Antibody Fv designs against Tepidiphilus YceD

The target is the large ribosomal RNA subunit accumulation protein YceD from Tepidiphilus.

Target sequence: MSQNVIVSDPLAFARDAASLSGEFGSAELPRLAASSLELGAVRWHVSGLRLEDGRAALEVSAQGVAVLRCERCLEPMDWVFAVARRLSLYRADELIPDEELEDESCDAIHFAGTIDVASLVEDEILLELPVFARHEVCEPPGPWEAGEKPSPFAVLAQLKRS

Starting Fv, numbered sequentially along each chain: VH: QVHLVQSGAEVKKPGASVKVSCKASGYIDDNYRYHWVRQAPGQRLEWMGWISLRKGITRYSQKFQDRVTITRDTSASTAYMELSSLRSEDTAVYYCALMPRYPWEFELTIWGQGTMVTVSS VL: DIVMTQSPDSLAVSLGERATINCKSSQNLYRSNVKENFLAWYQQKPGQPPKLLFYWASTRVSGVPDRFSGSGSGTDFTLTISSLQAEDVAVYYCHQYYSSPYTFGGGTKVEIK

The two are predicted to dock like this:
Amino acid sequence: MSQNVIVSDPLAFARDAASLSGEFGSAELPRLAASSLELGAVRWHVSGLRLEDGRAALEVSAQGVAVLRCERCLEPMDWVFAVARRLSLYRADELIPDEELEDESCDAIHFAGTIDVASLVEDEILLELPVFARHEVCEPPGPWEAGEKPSPFAVLAQLKRS
Amino acid sequence: QVHLVQSGAEVKKPGASVKVSCKASGYIDDNYRYHWVRQAPGQRLEWMGWISLRKGITRYSQKFQDRVTITRDTSASTAYMELSSLRSEDTAVYYCALMPRYPWEFELTIWGQGTMVTVSS
Amino acid sequence: DIVMTQSPDSLAVSLGERATINCKSSQNLYRSNVKENFLAWYQQKPGQPPKLLFYWASTRVSGVPDRFSGSGSGTDFTLTISSLQAEDVAVYYCHQYYSSPYTFGGGTKVEIK
Repeated sequence: MSQNVIVSDPLAFARDAASLSGEFGSAELPRLAASSLELGAVRWHVSGLRLEDGRAALEVSAQGVAVLRCERCLEPMDWVFAVARRLSLYRADELIPDEELEDESCDAIHFAGTIDVASLVEDEILLELPVFARHEVCEPPGPWEAGEKPSPFAVLAQLKRS
Repeated sequence: QVHLVQSGAEVKKPGASVKVSCKASGYIDDNYRYHWVRQAPGQRLEWMGWISLRKGITRYSQKFQDRVTITRDTSASTAYMELSSLRSEDTAVYYCALMPRYPWEFELTIWGQGTMVTVSS
Repeated sequence: DIVMTQSPDSLAVSLGERATINCKSSQNLYRSNVKENFLAWYQQKPGQPPKLLFYWASTRVSGVPDRFSGSGSGTDFTLTISSLQAEDVAVYYCHQYYSSPYTFGGGTKVEIK
């Protein structure tokens, strides 16, 4: 069963400098879970603030470890992630100024009433997901080293020859 | 506090296998892994692999992957390391350790007492 | 494999004097997304399992005396004992947990002069 963590009034949340924190697992983070062999509990934190210009914003952070399949050797690899992002808040009917879109220190997002914390956290983590996850040092699977055409089962047989 | 107890010392002949057990006394969060690390006399520690408690995912050092099998029995709170085709250079103390998957919790690591495995003709 | 090289191999230090142990990795252990160095220090006494002293290169484990300090970044790391005590006689290992296979240094044996 997934947790349902909602910021019901994001502008008030920011005004009041409120915060929420907790842990999400595979049930709350289905896209990240689907991209990993194993997903540990993800610790997250969301806090509200006001920017220097008075704009409401959220600070979002999350950290955890996902086990990914190495694209080179096909063995499990740890992906240690720690994301932190500042998000300026705009209602769905507000125009984000061009100056804000060009600001690389803070991302602007629209929201339609409430904010689903699990969806927000998952989106931020997935932006950091490695496109081609690989160990720093590893070898490809060894079937071509045996002098024969690669077997379609080489990936399934990850054990090295003794 | 969780405590790890390993099986007793073993003497083996070259070509045999050894299976070392590591039993945890108490509850272990499934965000932990059993790691196996060995130390030959007078030499450095050498990481062999881990098994996760959550899904039993294994990762082996390439040096050992053809000869080592790490398993666990969740109901018995016990991990096992089996090393086959033993050679004299496999003579070492074999340690198990419970390590959190999170590097920021590394200090919560718990070590077993070690198991001496002697391989001699 | 990431090679961990320690120096010196052994070190004799008078009681109350400073002991300095160096560790060099064959590659950078810093991950910018985590903003930490994936380096640990262990103390090991005869017949005992290793005891963790530091992780993140410089983060002291609870209960480790203040006379121990860890420092360094990237590829060069140092463990310092500011005032050696008799109970500090041990072998010290650096350890990288940056990527598998996780590797250890060759050790530095610290003795009383």

All structures and binding effects described here are computed, and none is measured.

Round 1. Heavy P103→L / light N33→K. The proline, in CDR-H3, rests on target V80, and the asparagine, in CDR-L1, hydrogen-bonds to that residue's backbone. When the pair is introduced into the starting design, our first reference, predicted binding is greatly weakened. No reliable pose emerges. Larger side chains may crowd V80, or the loop may need proline's rigidity.

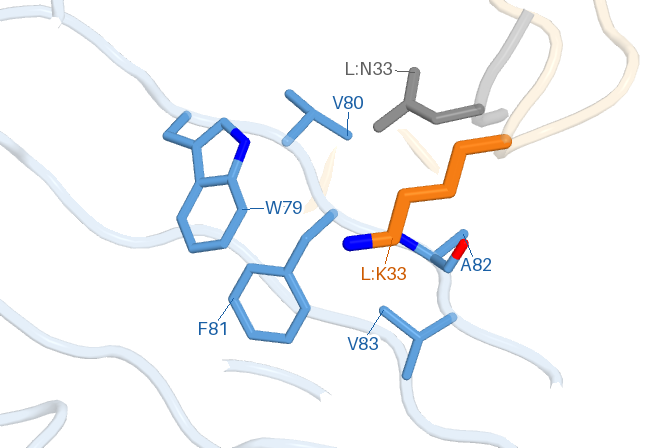
Light N33→K, overlaid on the earlier pose near target W79 to V83, with the old side chain gray, the new one orange and the target blue. Dashes in these pictures mark polar contacts in a single prediction; the text counts only contacts that most of the models share.

Round 2. Heavy T58→G / heavy Y102→W. T58 in CDR-H2 grazes target P76, while Y102 in CDR-H3 hydrogen-bonds to the backbone of target A41 and lies against V65. For predicted binding, the pair is very harmful. The model cannot place the variant with confidence. Tryptophan may be too bulky, or glycine may loosen CDR-H2.

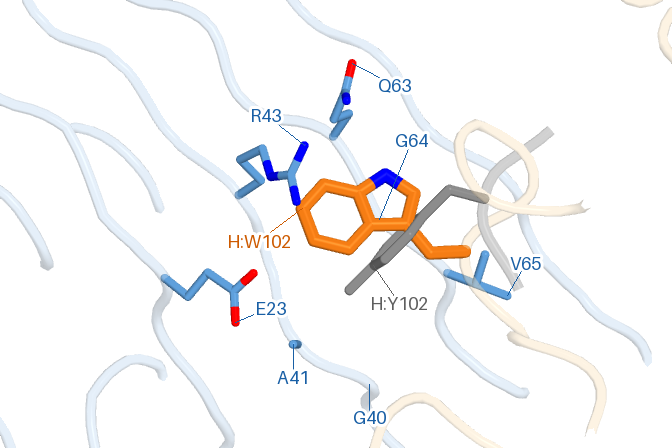
Heavy Y102→W among target G40, A41, R43 and Q63 to V65.

Round 3. Heavy R33→N / heavy P103→A. R33 in CDR-H1 forms a salt bridge with target D78, and P103 covers target V80. Following these replacements, the target is expected to be bound far worse than by the reference. Again there is no dependable pose. Asparagine cannot supply the charge pair and alanine lacks proline's ring, so either could be responsible.

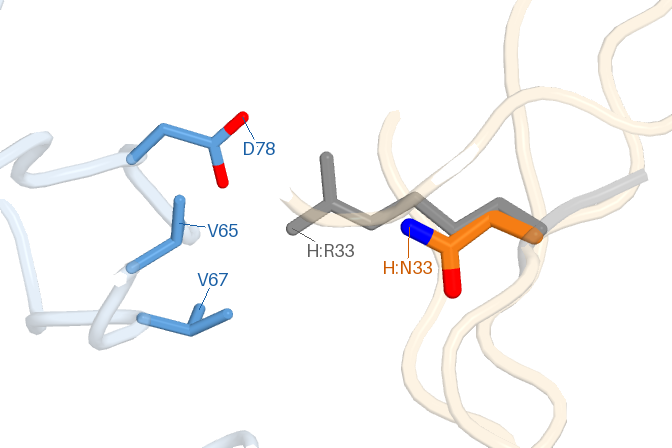
Heavy R33→N, overlaid on the earlier pose near target V65, V67 and D78.

Round 4. Heavy R101→L. This CDR-H3 arginine forms a salt bridge with target E38 and lies across G40 and V65. My read of the prediction is a large gain in affinity, and the variant becomes the reference. Leucine keeps the V65 contact and heavy I57 reaches target L37, though heavy R59 stops pressing against target H135. A compact nonpolar side chain probably suits this partly hydrophobic spot better than a charge that is costly to bury.

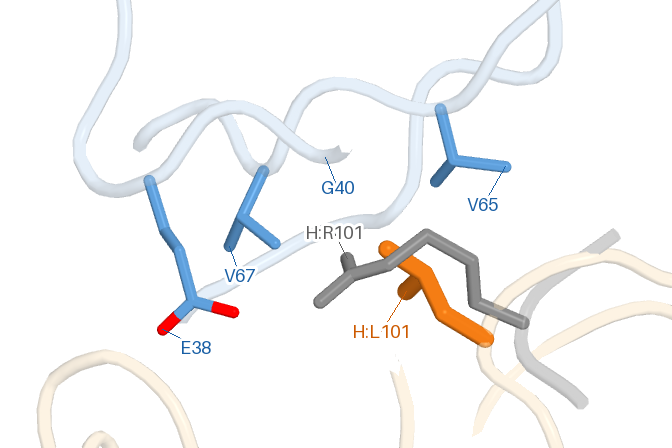
Heavy R101→L beside target E38, G40, V65 and V67.

Round 5. Heavy N31→F / heavy Y102→N. N31 in CDR-H1 and Y102 both hydrogen-bond to the backbone of target A41, and the tyrosine also leans on that residue. The model says the pair strengthens the interface, and both replacements join the reference. F31 covers target G40 and A41 while N102 keeps the backbone bond. Heavy L101 moves from target V65 to E38 and G40, heavy W104 gains target V80, and heavy R54 and K55 loosen their hold on E38. Better packing over the G40–A41 loop may explain the gain, though neither replacement is tested alone.

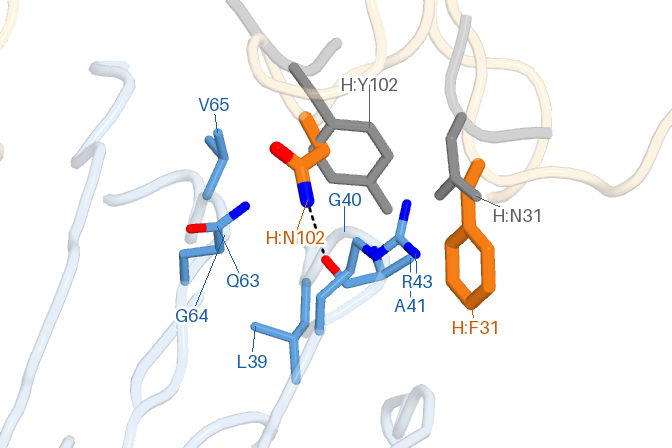
Heavy Y102→N and N31→F around target L39 to A41, R43 and Q63 to V65.

Round 6. Heavy L101→K / light F38→R. The leucine contacts target E38 and G40, and the CDR-L1 phenylalanine sits against target V80. When both are introduced into the reference, modelled binding is much weaker. No trustworthy pose is found. Each puts a charge in place of a nonpolar contact, and the lysine may revive the drawback of the original arginine.

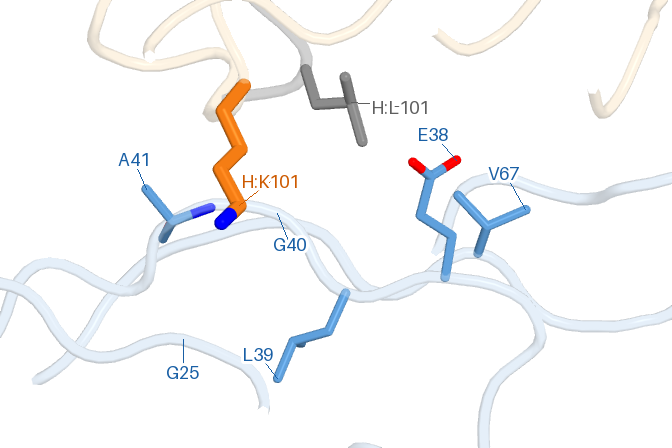
Heavy L101→K, overlaid on the earlier pose near target E38 to A41 and V67.

Round 7. Heavy T58→E. The threonine only brushes target P76. For predicted binding, this replacement is inconsequential, and it is not kept. Glutamate makes the same marginal contact, which suggests that this side chain contributes little to the interface.

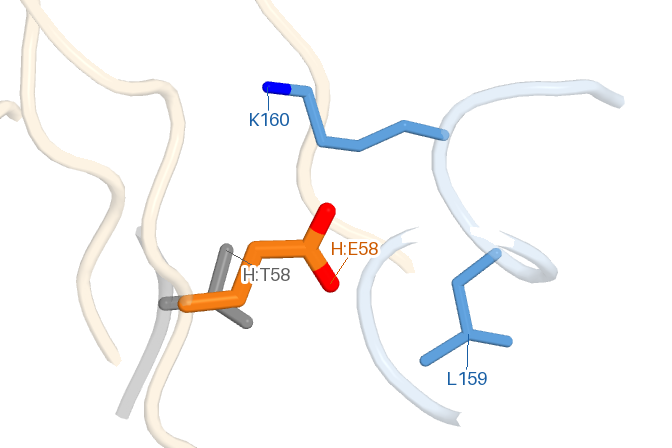
Heavy T58→E with target L159 and K160.

Round 8. Heavy L101→S / heavy W104→R. L101 lies against target E38 and G40, and W104 in CDR-H3 spans target Q63, V80, F81 and A82. Following this pair, the target is predicted to be bound far worse than by the reference. Serine hardly reaches G40 and V65, and arginine retains only Q63. Heavy N102 trades its bond to target A41 for one to Q63, and heavy R54 and K55 regain their E38 contacts. The lost hydrophobic packing is the likely cost.

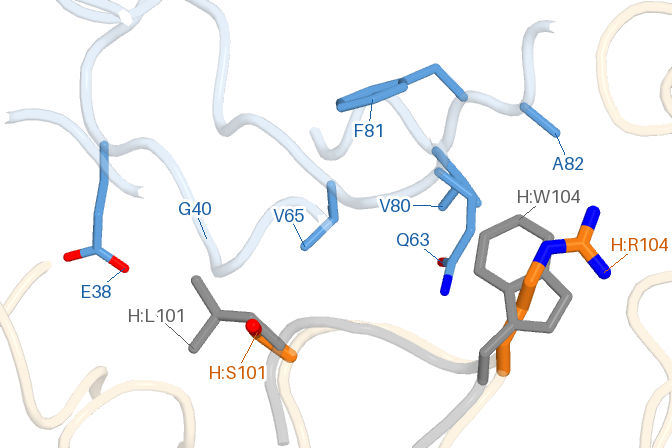
Heavy W104→R and L101→S near target E38, G40, Q63, V65 and V80 to A82.

Round 9. Heavy S52→R. This CDR-H2 serine hydrogen-bonds to target E38. I read the prediction as a large loss in affinity. Arginine forms a salt bridge with E38, but the pose shifts, parting heavy F31 from target A41, heavy I57 from L37 and heavy L101 from E38. There seems to be too little room for a long side chain.

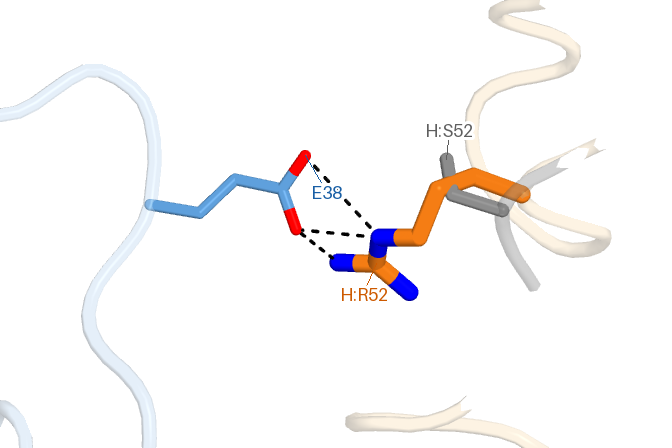
Heavy S52→R at target E38, with the old binder overlaid on the new pose.

Round 10. Heavy S52→H / light V34→M. S52 bonds to target E38, and V34 in CDR-L1 touches target V80, F81 and A82. The model says the pair weakens the interface. Histidine rests against E38 without the hydrogen bond, and methionine contacts Q63 and V80. Despite some new packing nearby, heavy L101 slips from target E38 and G40 to V65, and heavy P103 leaves V80. Crowding at heavy 52 is plausible, though methionine may share the blame.

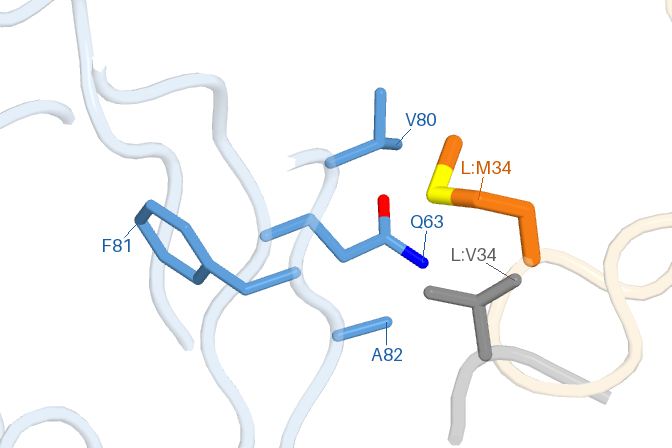
Light V34→M beside target Q63 and V80 to A82.

Round 11. Heavy S52→K. The serine's partner is again target E38. When lysine is introduced into the reference, computed binding is greatly weakened. It makes a salt bridge with E38, yet heavy K55 loses that residue, heavy I57 loses target L37 and heavy L101 loses G40. As with arginine, the charge pair apparently cannot repay the disruption caused by extra bulk.

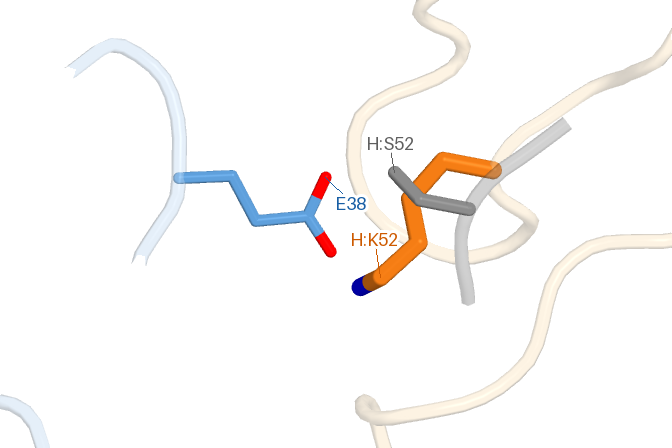
Heavy S52→K at target E38.

Round 12. Heavy T109→S. This CDR-H3 threonine has no persistent contact with the target. For predicted binding, the replacement makes no real difference, and the reference stands. Serine is equally uninvolved, as expected for a conservative change away from the interface.

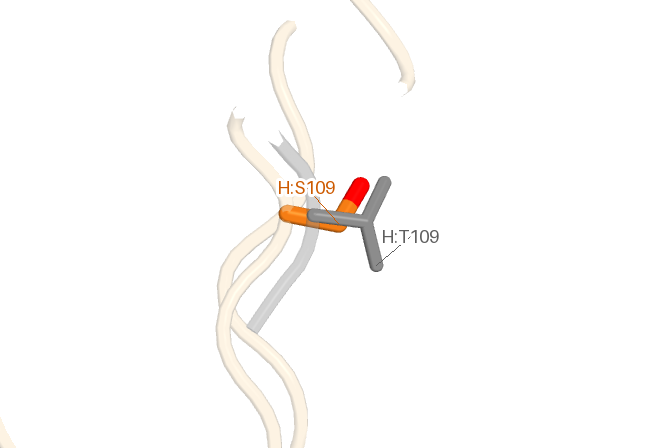
Heavy T109→S, with no target residue near enough to draw.

Round 13. Heavy F31→H / heavy N102→E. F31 covers target G40 and A41, and N102 bonds to the A41 backbone. Following this pair, the target is expected to be bound about as well as by the reference, which is retained. Histidine makes no lasting contact, while glutamate keeps the backbone bond and also leans on A41. Heavy K55 and L101 leave target E38, but light R31 gains target V80 and light Y102 bonds to D78. These changes may cancel.

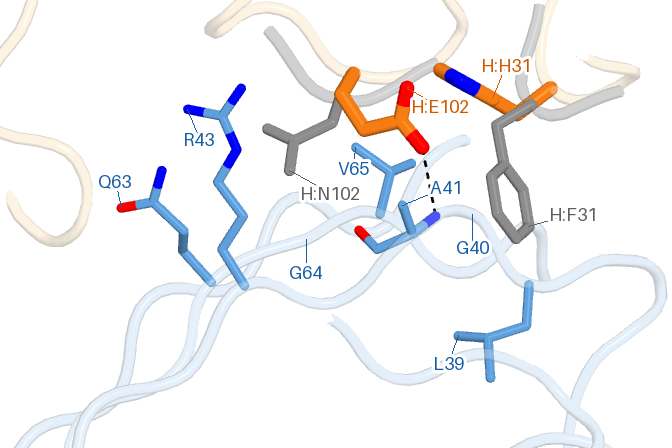
Heavy N102→E and F31→H around target L39 to A41, R43 and Q63 to V65.

Round 14. Heavy F31→V / light N33→A. F31 lies over target G40 and A41, and N33 bonds to the backbone of target V80. My read of the prediction is no real difference in affinity, so neither is carried forward. Valine just skims target L39 and alanine A82, while heavy W50 and R59 pick up target P76 and E75. Neither the aromatic ring nor this backbone bond appears essential.

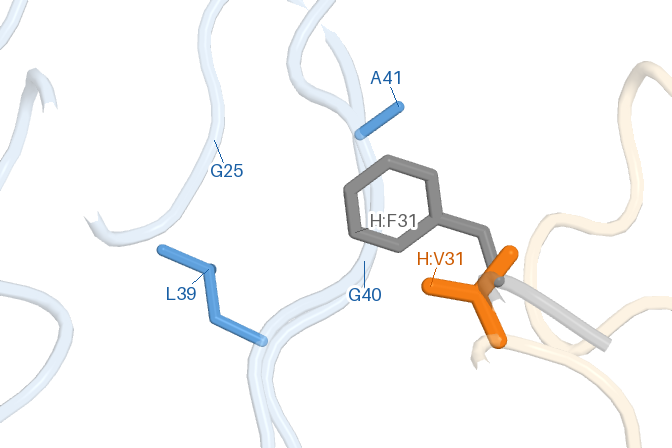
Heavy F31→V near target G25 and L39 to A41.

Round 15. Heavy K55→R / light Q27→Y. K55 in CDR-H2 rests on target E38, and Q27 in CDR-L1 is in faint contact with target E136. The model says the interface stays about as strong, and the reference is unchanged. Arginine adds a bond to the backbone of target L37, and tyrosine lies against E136 and V137. Heavy W104 and light V34 both leave target F81, which may offset those gains.

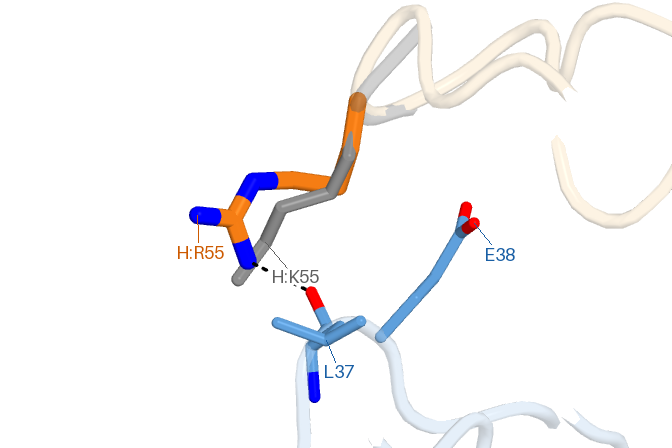
Heavy K55→R beside target L37 and E38.

Round 16. Heavy E105→D / light V61→A. E105 in CDR-H3 forms a salt bridge with target R43 but sits close to the like charge of target E23, while V61 in CDR-L2 has no stable target contact. When the pair is introduced into the reference, predicted binding improves, and both are kept. Aspartate holds R43 without the close approach to E23. Heavy W50 gains target P76, and light Q27 and Y102 bond to target E136 and D78, though light R31 loses its salt bridge to E136. Reduced repulsion is the likeliest reason, but a contribution from light A61 cannot be excluded.

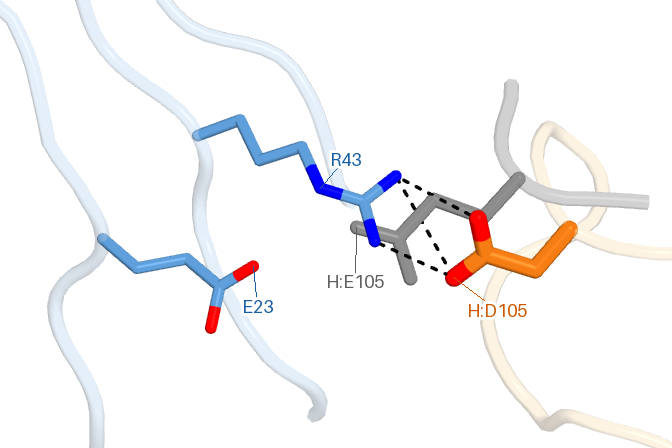
Heavy E105→D with target E23 and R43.

The best design carries heavy N31→F / R101→L / Y102→N / E105→D and light V61→A. It is predicted to bind far better than the starting design, with a confidently modelled interface.

Final sequence: VH: QVHLVQSGAEVKKPGASVKVSCKASGYIDDFYRYHWVRQAPGQRLEWMGWISLRKGITRYSQKFQDRVTITRDTSASTAYMELSSLRSEDTAVYYCALMPLNPWDFELTIWGQGTMVTVSS VL: DIVMTQSPDSLAVSLGERATINCKSSQNLYRSNVKENFLAWYQQKPGQPPKLLFYWASTRASGVPDRFSGSGSGTDFTLTISSLQAEDVAVYYCHQYYSSPYTFGGGTKVEIK

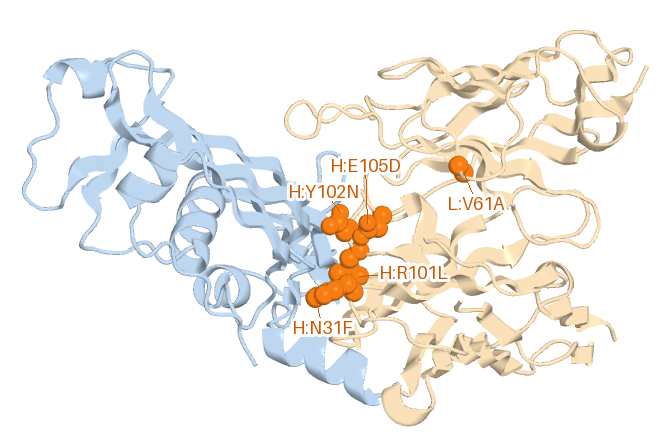
The final complex, with the target pale blue, the binder pale orange and the side chains that differ from the start as orange spheres.

Around target E38, the predictions favor a small hydrogen-bonding residue at heavy 52 and a compact hydrophobic one at heavy 101. These preferences rest on single replacements and are the best supported. Avoid chasing E38 with long basic side chains at either position, since the salt bridge forms but the design fares much worse.

Around target V80, they favor keeping the nonpolar cover of heavy P103, heavy W104 and light F38, although the evidence comes from paired replacements. The same caveat applies to heavy R33 opposite target D78, and to a short acid at heavy 105 that reaches target R43 while avoiding E23. Heavy W50, I57 and R59 around target P76, and light Y98 at E136, complete the main contacts but are untested.

There is more freedom at heavy 31, 55 and 109 and at light 27. Heavy 58 accepts glutamate, light 33 alanine, and heavy 102 asparagine or glutamate. Glycine, lysine and tryptophan at those respective positions appear only in pairs with no reliable pose, and deserve caution.